# Design review: a nanobody against Arundo donax Tpk1

The starting design was a 125-residue nanobody modelled against Tpk1 from Arundo donax, or possibly one domain of that protein.

Target: MGNINVLHLFPNVKIVLLSDDCLIFLLPKTHRHEIHIERLVEGPHCGLIPIGMPSTGTTATGLRWNLDNASMSYGGLISTSNIVEEDTVTITSDSDLIWTISLRN

Starting design: QVQLVETGGGLVQTGGSLRLSCKASGRTSSLKDMGWFRQAPGKERDFVAKIIFFPRILTYADSVKGRFTISRDNASNMVYLLMNNLKPEDTAVYYCAARLSIDENIDHPKYYDYWGQGTQVTVSS

This is the structural model for those sequences.
Amino acid sequence: MGNINVLHLFPNVKIVLLSDDCLIFLLPKTHRHEIHIERLVEGPHCGLIPIGMPSTGTTATGLRWNLDNASMSYGGLISTSNIVEEDTVTITSDSDLIWTISLRN
Amino acid sequence: QVQLVETGGGLVQTGGSLRLSCKASGRTSSLKDMGWFRQAPGKERDFVAKIIFFPRILTYADSVKGRFTISRDNASNMVYLLMNNLKPEDTAVYYCAARLSIDENIDHPKYYDYWGQGTQVTVSS
Repeated sequence: MGNINVLHLFPNVKIVLLSDDCLIFLLPKTHRHEIHIERLVEGPHCGLIPIGMPSTGTTATGLRWNLDNASMSYGGLISTSNIVEEDTVTITSDSDLIWTISLRN
Repeated sequence: QVQLVETGGGLVQTGGSLRLSCKASGRTSSLKDMGWFRQAPGKERDFVAKIIFFPRILTYADSVKGRFTISRDNASNMVYLLMNNLKPEDTAVYYCAARLSIDENIDHPKYYDYWGQGTQVTVSS
């Protein structure tokens, strides 16, 4: 049984959920995001989850499995088992996304 | 309290570059992000770019992505906005902004706690 607690967040309601094992952060759709990875604290496991609406175009770089204008939905593609490969991850999307990343020690 | 002071505005031709600076002073250790907004005459104050201190995330409005770069010098509490390939549509008063909370992570002026007085950027055709 998966223990991923995927929350249905509206864009204006929930923001950052911090737990002992991961960082969860909202990325609003209207912007371009550059995530600068703190390798001593963050990673390597990460994920992107669309919220509110499915994505018809998500582009993400700096990951082991990059996305190139990919469609994402809860019943289709969701990038919940990705790996940070670069020090900087870039993300743009037509949907609000949740960024998740594992926390080290 | 926190005080924000912008510098670096001015007149520049289309295609040119400017670098804005924002110095934060006072009780700055509680700040969670700093960023830039701009206001053209007759328009609302619009988001330009921000840097969240942790997690370290740089965020840009679509209208400036690829042309503007935000950066921070943690030691001096300086945030910079490097603006390249400027267009007449970039003409506005640019405001530095900072906030104590990113719980909502909404890039609207009402969610920012501290503001500078603004610096004029004018891009001539």

All structures and mutation effects were inferred by computation, not measured. Numbering is sequential along each chain rather than an antibody scheme.

The binder's CDR2 lay along a target strand, with Arg56, Leu58 and the adjoining framework residue Tyr60 making backbone hydrogen bonds to target His36, Glu34 and Arg32, respectively. Binder Ile52, Pro55, Ile57, Ile102 and Asn105 gathered around target Phe25, while binder Phe47, Thr59 and Asp107 met target His31.

Each step mutated the template, meaning the best design up to that point.

## Step 1: p.Arg56Tyr + p.Ile57Leu

Arg56 lay against target His36, and Ile57 against target Phe25 and Ile35. Predicted affinity fell sharply, and no reliable binding arrangement emerged. Leucine keeps isoleucine's hydrophobicity but moves its branch point, which may have spoiled the fit, although either mutation could have been responsible.

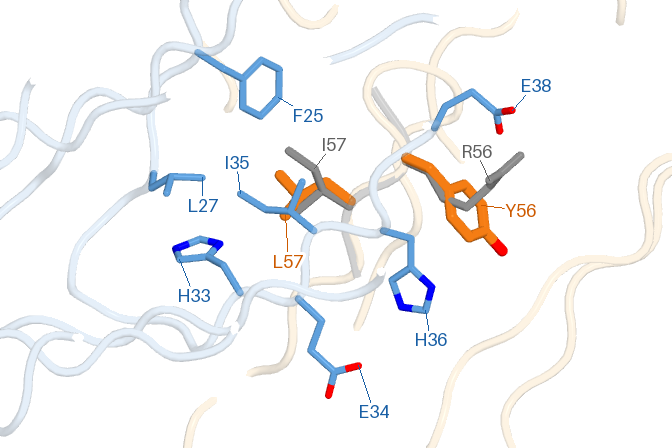
The p.Arg56Tyr + p.Ile57Leu site near target Phe25, Ile35 and His36, with old side chains gray, new ones orange and target residues blue. In every panel, a dashed line is a polar contact in that particular model; the text follows the consensus of the predictions, so the two can differ.

## Step 2: p.Phe54Leu + p.Arg56Tyr

Phe54 only grazed target Val41, while Arg56 paired with target His36. This variant was predicted to bind about as well as the template, which stayed. Leu54 made no lasting contact, and Tyr56 kept both the backbone bond and the packing. That tolerance pointed to Leu57 as the likelier problem in step 1.

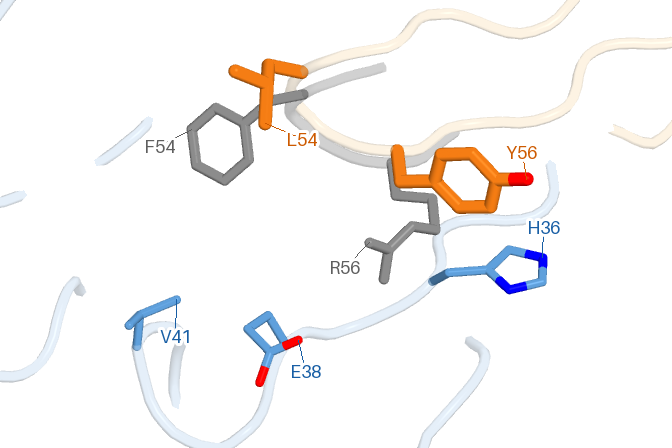
The p.Phe54Leu + p.Arg56Tyr site with target His36, Glu38 and Val41.

## Step 3: p.Ile57His + p.Asp103Ala

Ile57 bridged target Phe25 and Ile35, whereas Asp103 in CDR3 had no stable contact. Taking on both mutations brought a large predicted loss of binding and left the placement uncertain. A polar imidazole was probably a poor partner for two hydrophobic side chains.

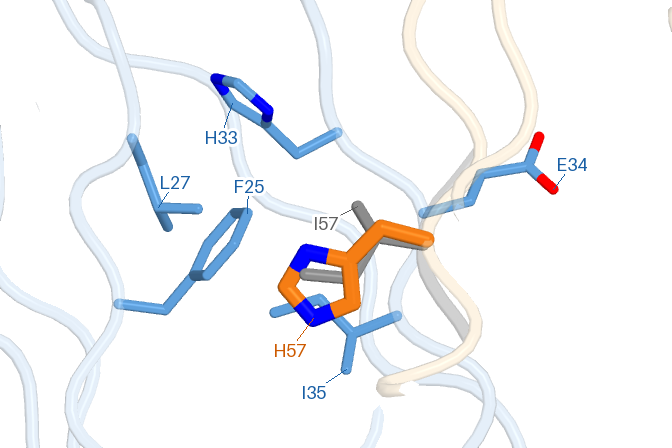
p.Ile57His with target Phe25, Leu27 and Ile35.

## Step 4: p.Pro55Ile + p.Ile102Leu

Pro55 rested on target Leu23 and Phe25, and Ile102 also touched that phenylalanine. With both replaced, the binder fell far below the template in the prediction and had no dependable docking. Hydrophobicity was preserved, so side-chain shape or proline's restraint on the loop may have mattered.

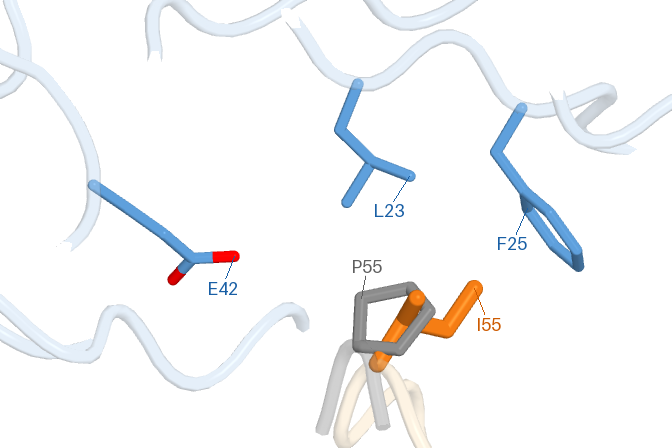
p.Pro55Ile with target Leu23, Phe25 and Glu42.

## Step 5: p.Phe54Asn + p.Asp103Glu

Phe54 brushed target Val41, and Asp103 held no target residue. Computed affinity went down. Neither replacement made a steady contact, leaving the decline without a direct explanation at the interface.

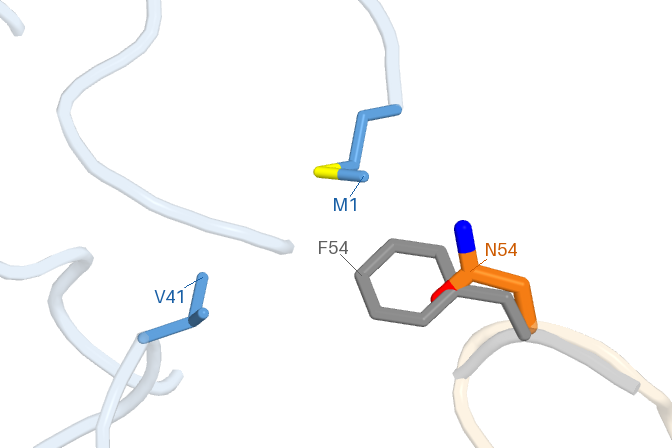
p.Phe54Asn with target Met1 and Val41.

## Step 6: p.Ile57Thr + p.Asn105Arg

Both Ile57 and Asn105 touched target Phe25, and Asn105 also hydrogen-bonded to the backbone of target Leu26. The variant was expected to bind far less avidly than the template, and its position was unresolved. Threonine offered less hydrophobic surface, while arginine may have been too long to replace the amide.

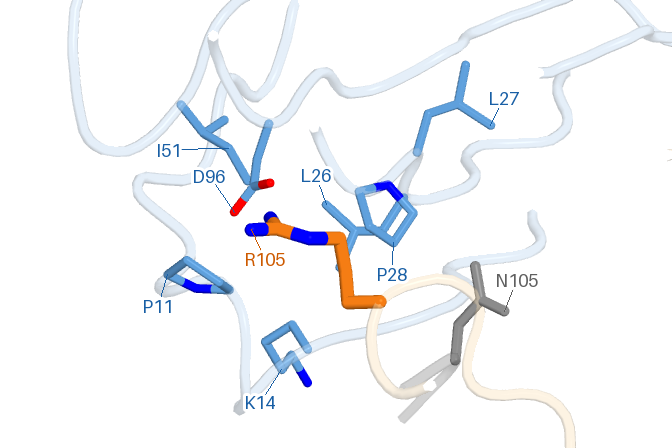
p.Asn105Arg laid onto the earlier design's pose, near target Leu26, Leu27 and Pro28.

## Step 7: p.Leu58Phe + p.Asp103Asn

Leu58 bonded through its backbone to target Glu34 and leaned on target His36; Asp103 had no regular partner. The pair improved predicted binding and became the template. Phe58 kept both contacts, and Asn103 remained unengaged. An aromatic ring may have covered the histidine better, but removal of the negative charge could also have contributed.

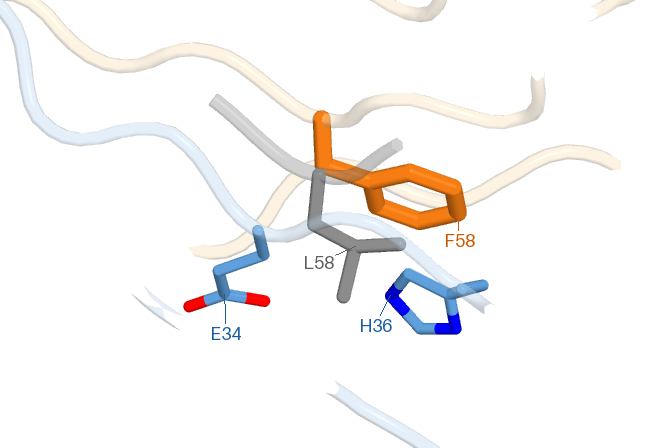
p.Leu58Phe with target Glu34 and His36.

## Step 8: p.Thr59Phe + p.Asn103Gly

Thr59 nestled against target His31 and His33, hydrogen-bonding to the latter, while Asn103 made no steady contact. So modified, the binder was predicted to underperform the template badly, with no credible docked structure. Phenylalanine added bulk and removed a hydroxyl at a polar site, and glycine may have loosened CDR3.

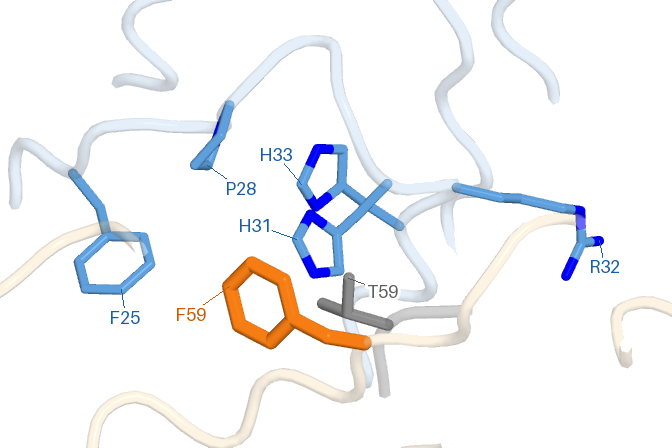
p.Thr59Phe with target His31, Arg32 and His33.

## Step 9: p.Pro55Val + p.Arg56Gly + p.Asn105Arg

Pro55 covered target Leu23 and Phe25. In this template, Arg56 supplemented its target His36 contacts with a salt bridge to target Glu38, and Asn105 touched target Phe25, Leu26 and Pro28. Predicted affinity dropped steeply, and the complex was ill-defined. Replacing proline beside a new glycine could have made CDR2 too flexible, though Arg105 was also suspect.

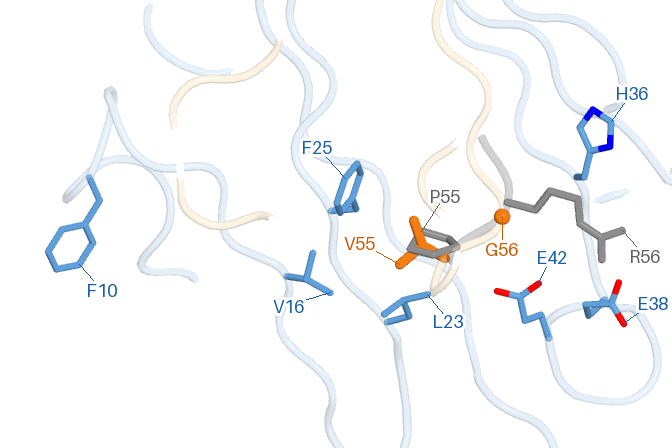
The p.Pro55Val + p.Arg56Gly site with target Leu23, Phe25, His36 and Glu38.

## Step 10: p.Arg56Lys + p.Glu104Phe + p.Ile106Phe

Arg56 engaged target His36 and Glu38, Glu104 skimmed target Leu26, and Ile106 had no consistent contact. The variant was predicted to bind more avidly than the template and replaced it. Lys56 retained the histidine contacts without the salt bridge, Phe104 found no steady partner, and Phe106 settled on target Leu26. That added hydrophobic contact was a plausible, but not isolated, source of the gain.

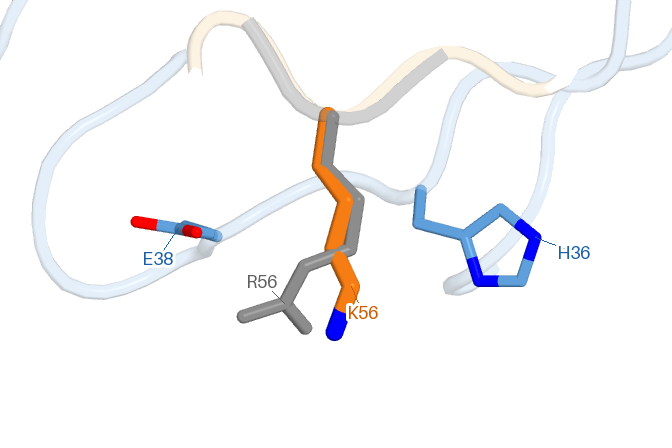
p.Arg56Lys with target His36 and Glu38.

## Step 11: p.Ile57Asp + p.Phe58Tyr

Ile57 sat on target Phe25 and Ile35, and Phe58 contacted target Glu34 and His36. Adopting these mutations meant a severe predicted loss, with no trustworthy placement. Burying a carboxylate against hydrophobic residues was probably costlier than adding the tyrosine hydroxyl.

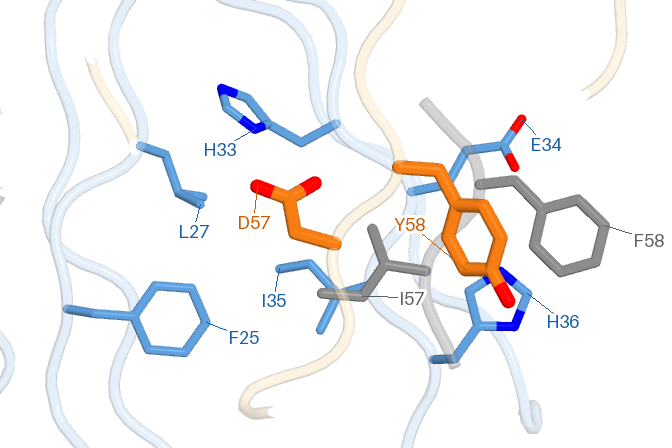
The p.Ile57Asp + p.Phe58Tyr site with target Phe25, Glu34, Ile35 and His36.

## Step 12: p.Phe58Val + p.Phe106Tyr

Phe58 lay over target His36, and Phe106 over target Leu26. With these substitutions, the modelled binder underperformed the template. Val58 preserved the histidine contact and the backbone bond to target Glu34, while Tyr106 reached target Pro28 as well as Leu26. No contact disappeared, but the smaller valine may have covered the histidine less fully.

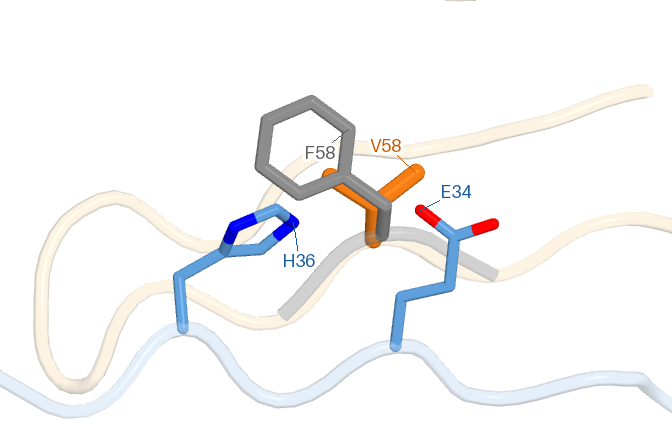
p.Phe58Val with target Glu34 and His36.

## Step 13: p.Ile57Phe + p.Phe58Leu

Ile57 met target Phe25 and Ile35, and Phe58 met target Glu34 and His36. Computed affinity was far lower, and the binder had no settled position. Since the starting design had docked with Leu58, crowding by the larger Phe57 was the likelier cause.

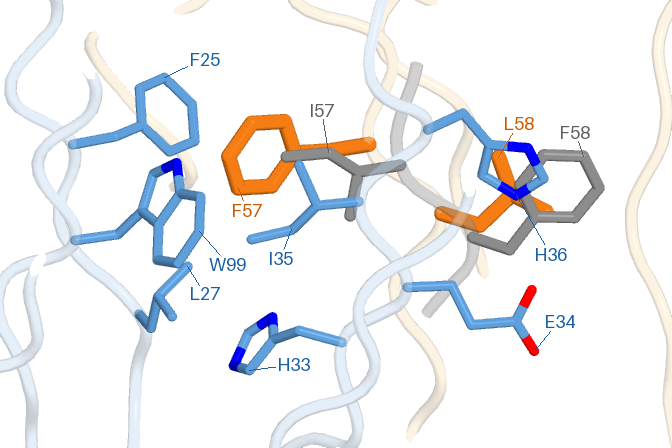
The p.Ile57Phe + p.Phe58Leu site with target Phe25, Ile35 and His36.

## Step 14: p.Lys56Phe + p.Thr59Ser + p.Asp107His

Lys56 paired with target His36, Thr59 touched target His31 and His33, and Asp107 hydrogen-bonded to target His31. Much weaker binding was predicted, without a reliable complex. Position 56 had accepted an aromatic ring in step 2, so suspicion fell on the lost threonine methyl and aspartate carboxylate beside the target histidines.

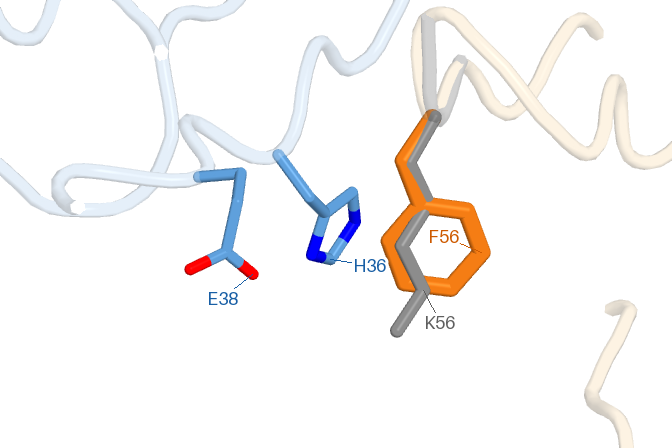
p.Lys56Phe with target His36 and Glu38.

## Step 15: p.Pro55Ile + p.Phe58Leu

Pro55 contacted target Leu23 and Phe25, while Phe58 lay along target Glu34 and His36. Together the mutations caused a large loss in predicted binding and left the docking in doubt. Leu58 had been compatible with docking before, which strengthened the inference that position 55 needed proline.

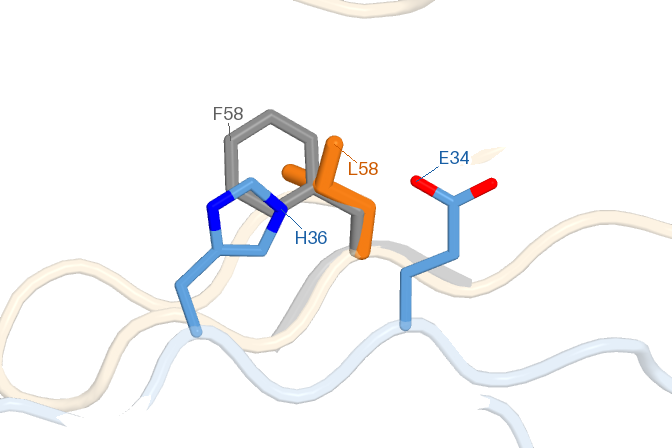
p.Phe58Leu laid onto the earlier design's pose, with target Glu34 and His36.

## Step 16: p.Phe53Tyr + p.His108Asn

Neither Phe53 in CDR2 nor His108 in CDR3 touched the target consistently. With both mutations in place, the binder outperformed the template in the prediction and succeeded it. Neither new residue gained a contact. Elsewhere, Phe54 lost its packing on target Leu23, and Asn105 lost its hydrogen bond to target Leu26. The contacts did not explain the gain.

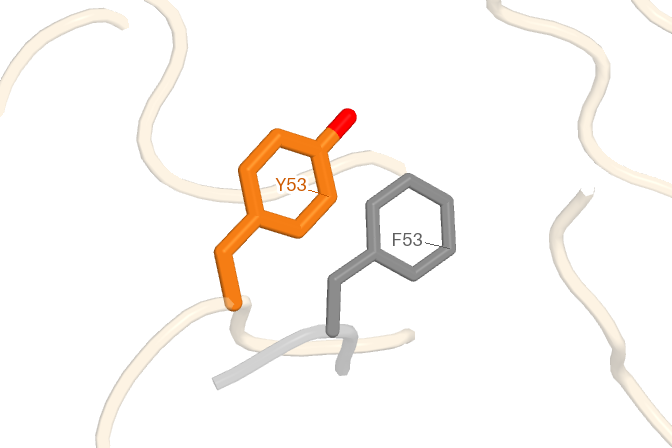
p.Phe53Tyr, with no target residue close enough to be drawn.

## Step 17: p.Phe54Asn + p.Ile57Leu + p.Phe58Asn

Phe54 lightly touched target Val41 and Glu42, Ile57 packed against target Phe25 and Ile35, and Phe58 against target His36. Predicted affinity fell heavily, with no convincing bound arrangement. The result echoed Leu57 in step 1, although losing two aromatic rings may have contributed.

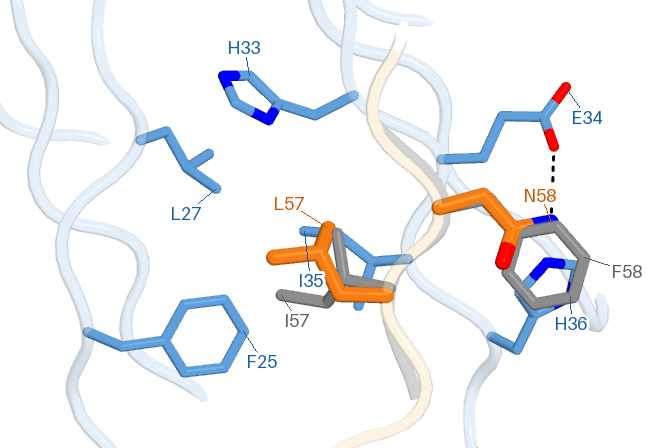
The p.Ile57Leu + p.Phe58Asn site with target Phe25, Ile35 and His36.

## Step 18: p.Phe54Met + p.Tyr111Phe

Phe54 grazed target Val41 and Glu42, and Tyr111 grazed target Pro11. The variant was expected to bind far less avidly than the template. Neither replacement held a contact, although binder Phe104 newly reached target Lys14. Such small contact changes did not account for so large a drop.

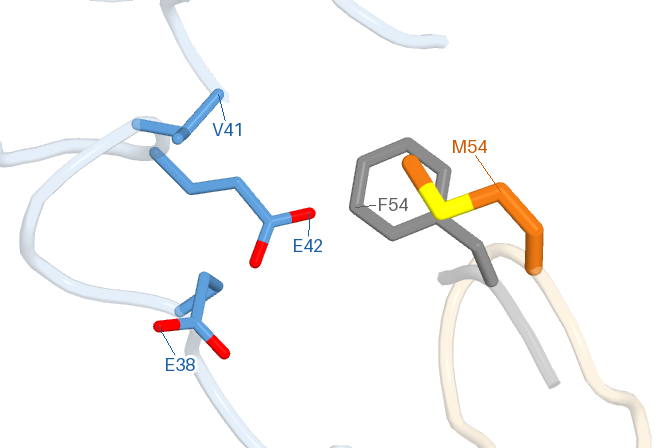
p.Phe54Met with target Glu38, Val41 and Glu42.

## The final design

The best design was the step 16 template, carrying p.Phe53Tyr + p.Arg56Lys + p.Leu58Phe + p.Asp103Asn + p.Glu104Phe + p.Ile106Phe + p.His108Asn.

Final design: QVQLVETGGGLVQTGGSLRLSCKASGRTSSLKDMGWFRQAPGKERDFVAKIIYFPKIFTYADSVKGRFTISRDNASNMVYLLMNNLKPEDTAVYYCAARLSINFNFDNPKYYDYWGQGTQVTVSS

It was predicted to bind far better than the starting design, with a confidently modelled interface. In this complex, binder Phe104 packed against target His8 and Leu26, while Phe106 no longer made a steady contact.

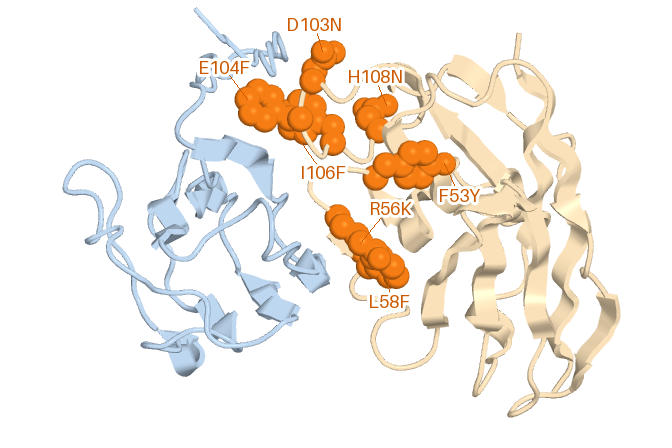
The whole final complex, with the target pale blue, the binder pale orange and side chains that differ from the start as orange spheres.

## What the predictions favored

The predictions favored a binder paired backbone to backbone with target Arg32, Glu34 and His36, with closely fitted hydrophobic side chains around target Phe25. Binder Ile57 and Pro55 appeared central: every variant replacing either fared far worse, though always alongside other mutations. Binder Ile52, Ile102 and Asn105 completed that patch.

Beside target His31 and His33, the favored designs kept small hydrogen-bonding side chains, binder Thr59 and Asp107. Over target His36, binder position 56 accommodated arginine, tyrosine or lysine without needing a salt bridge, and the better designs carried phenylalanine at 58. Aromatic CDR3 residues near target Leu26 also accompanied a predicted gain.

The predictions argued against polar, charged, bulkier or differently branched residues at binder position 57, and against replacing Pro55 or Thr59. They also counselled caution with arginine at 105 and with peripheral mutations, since even residues that hardly touched the target figured in large predicted losses.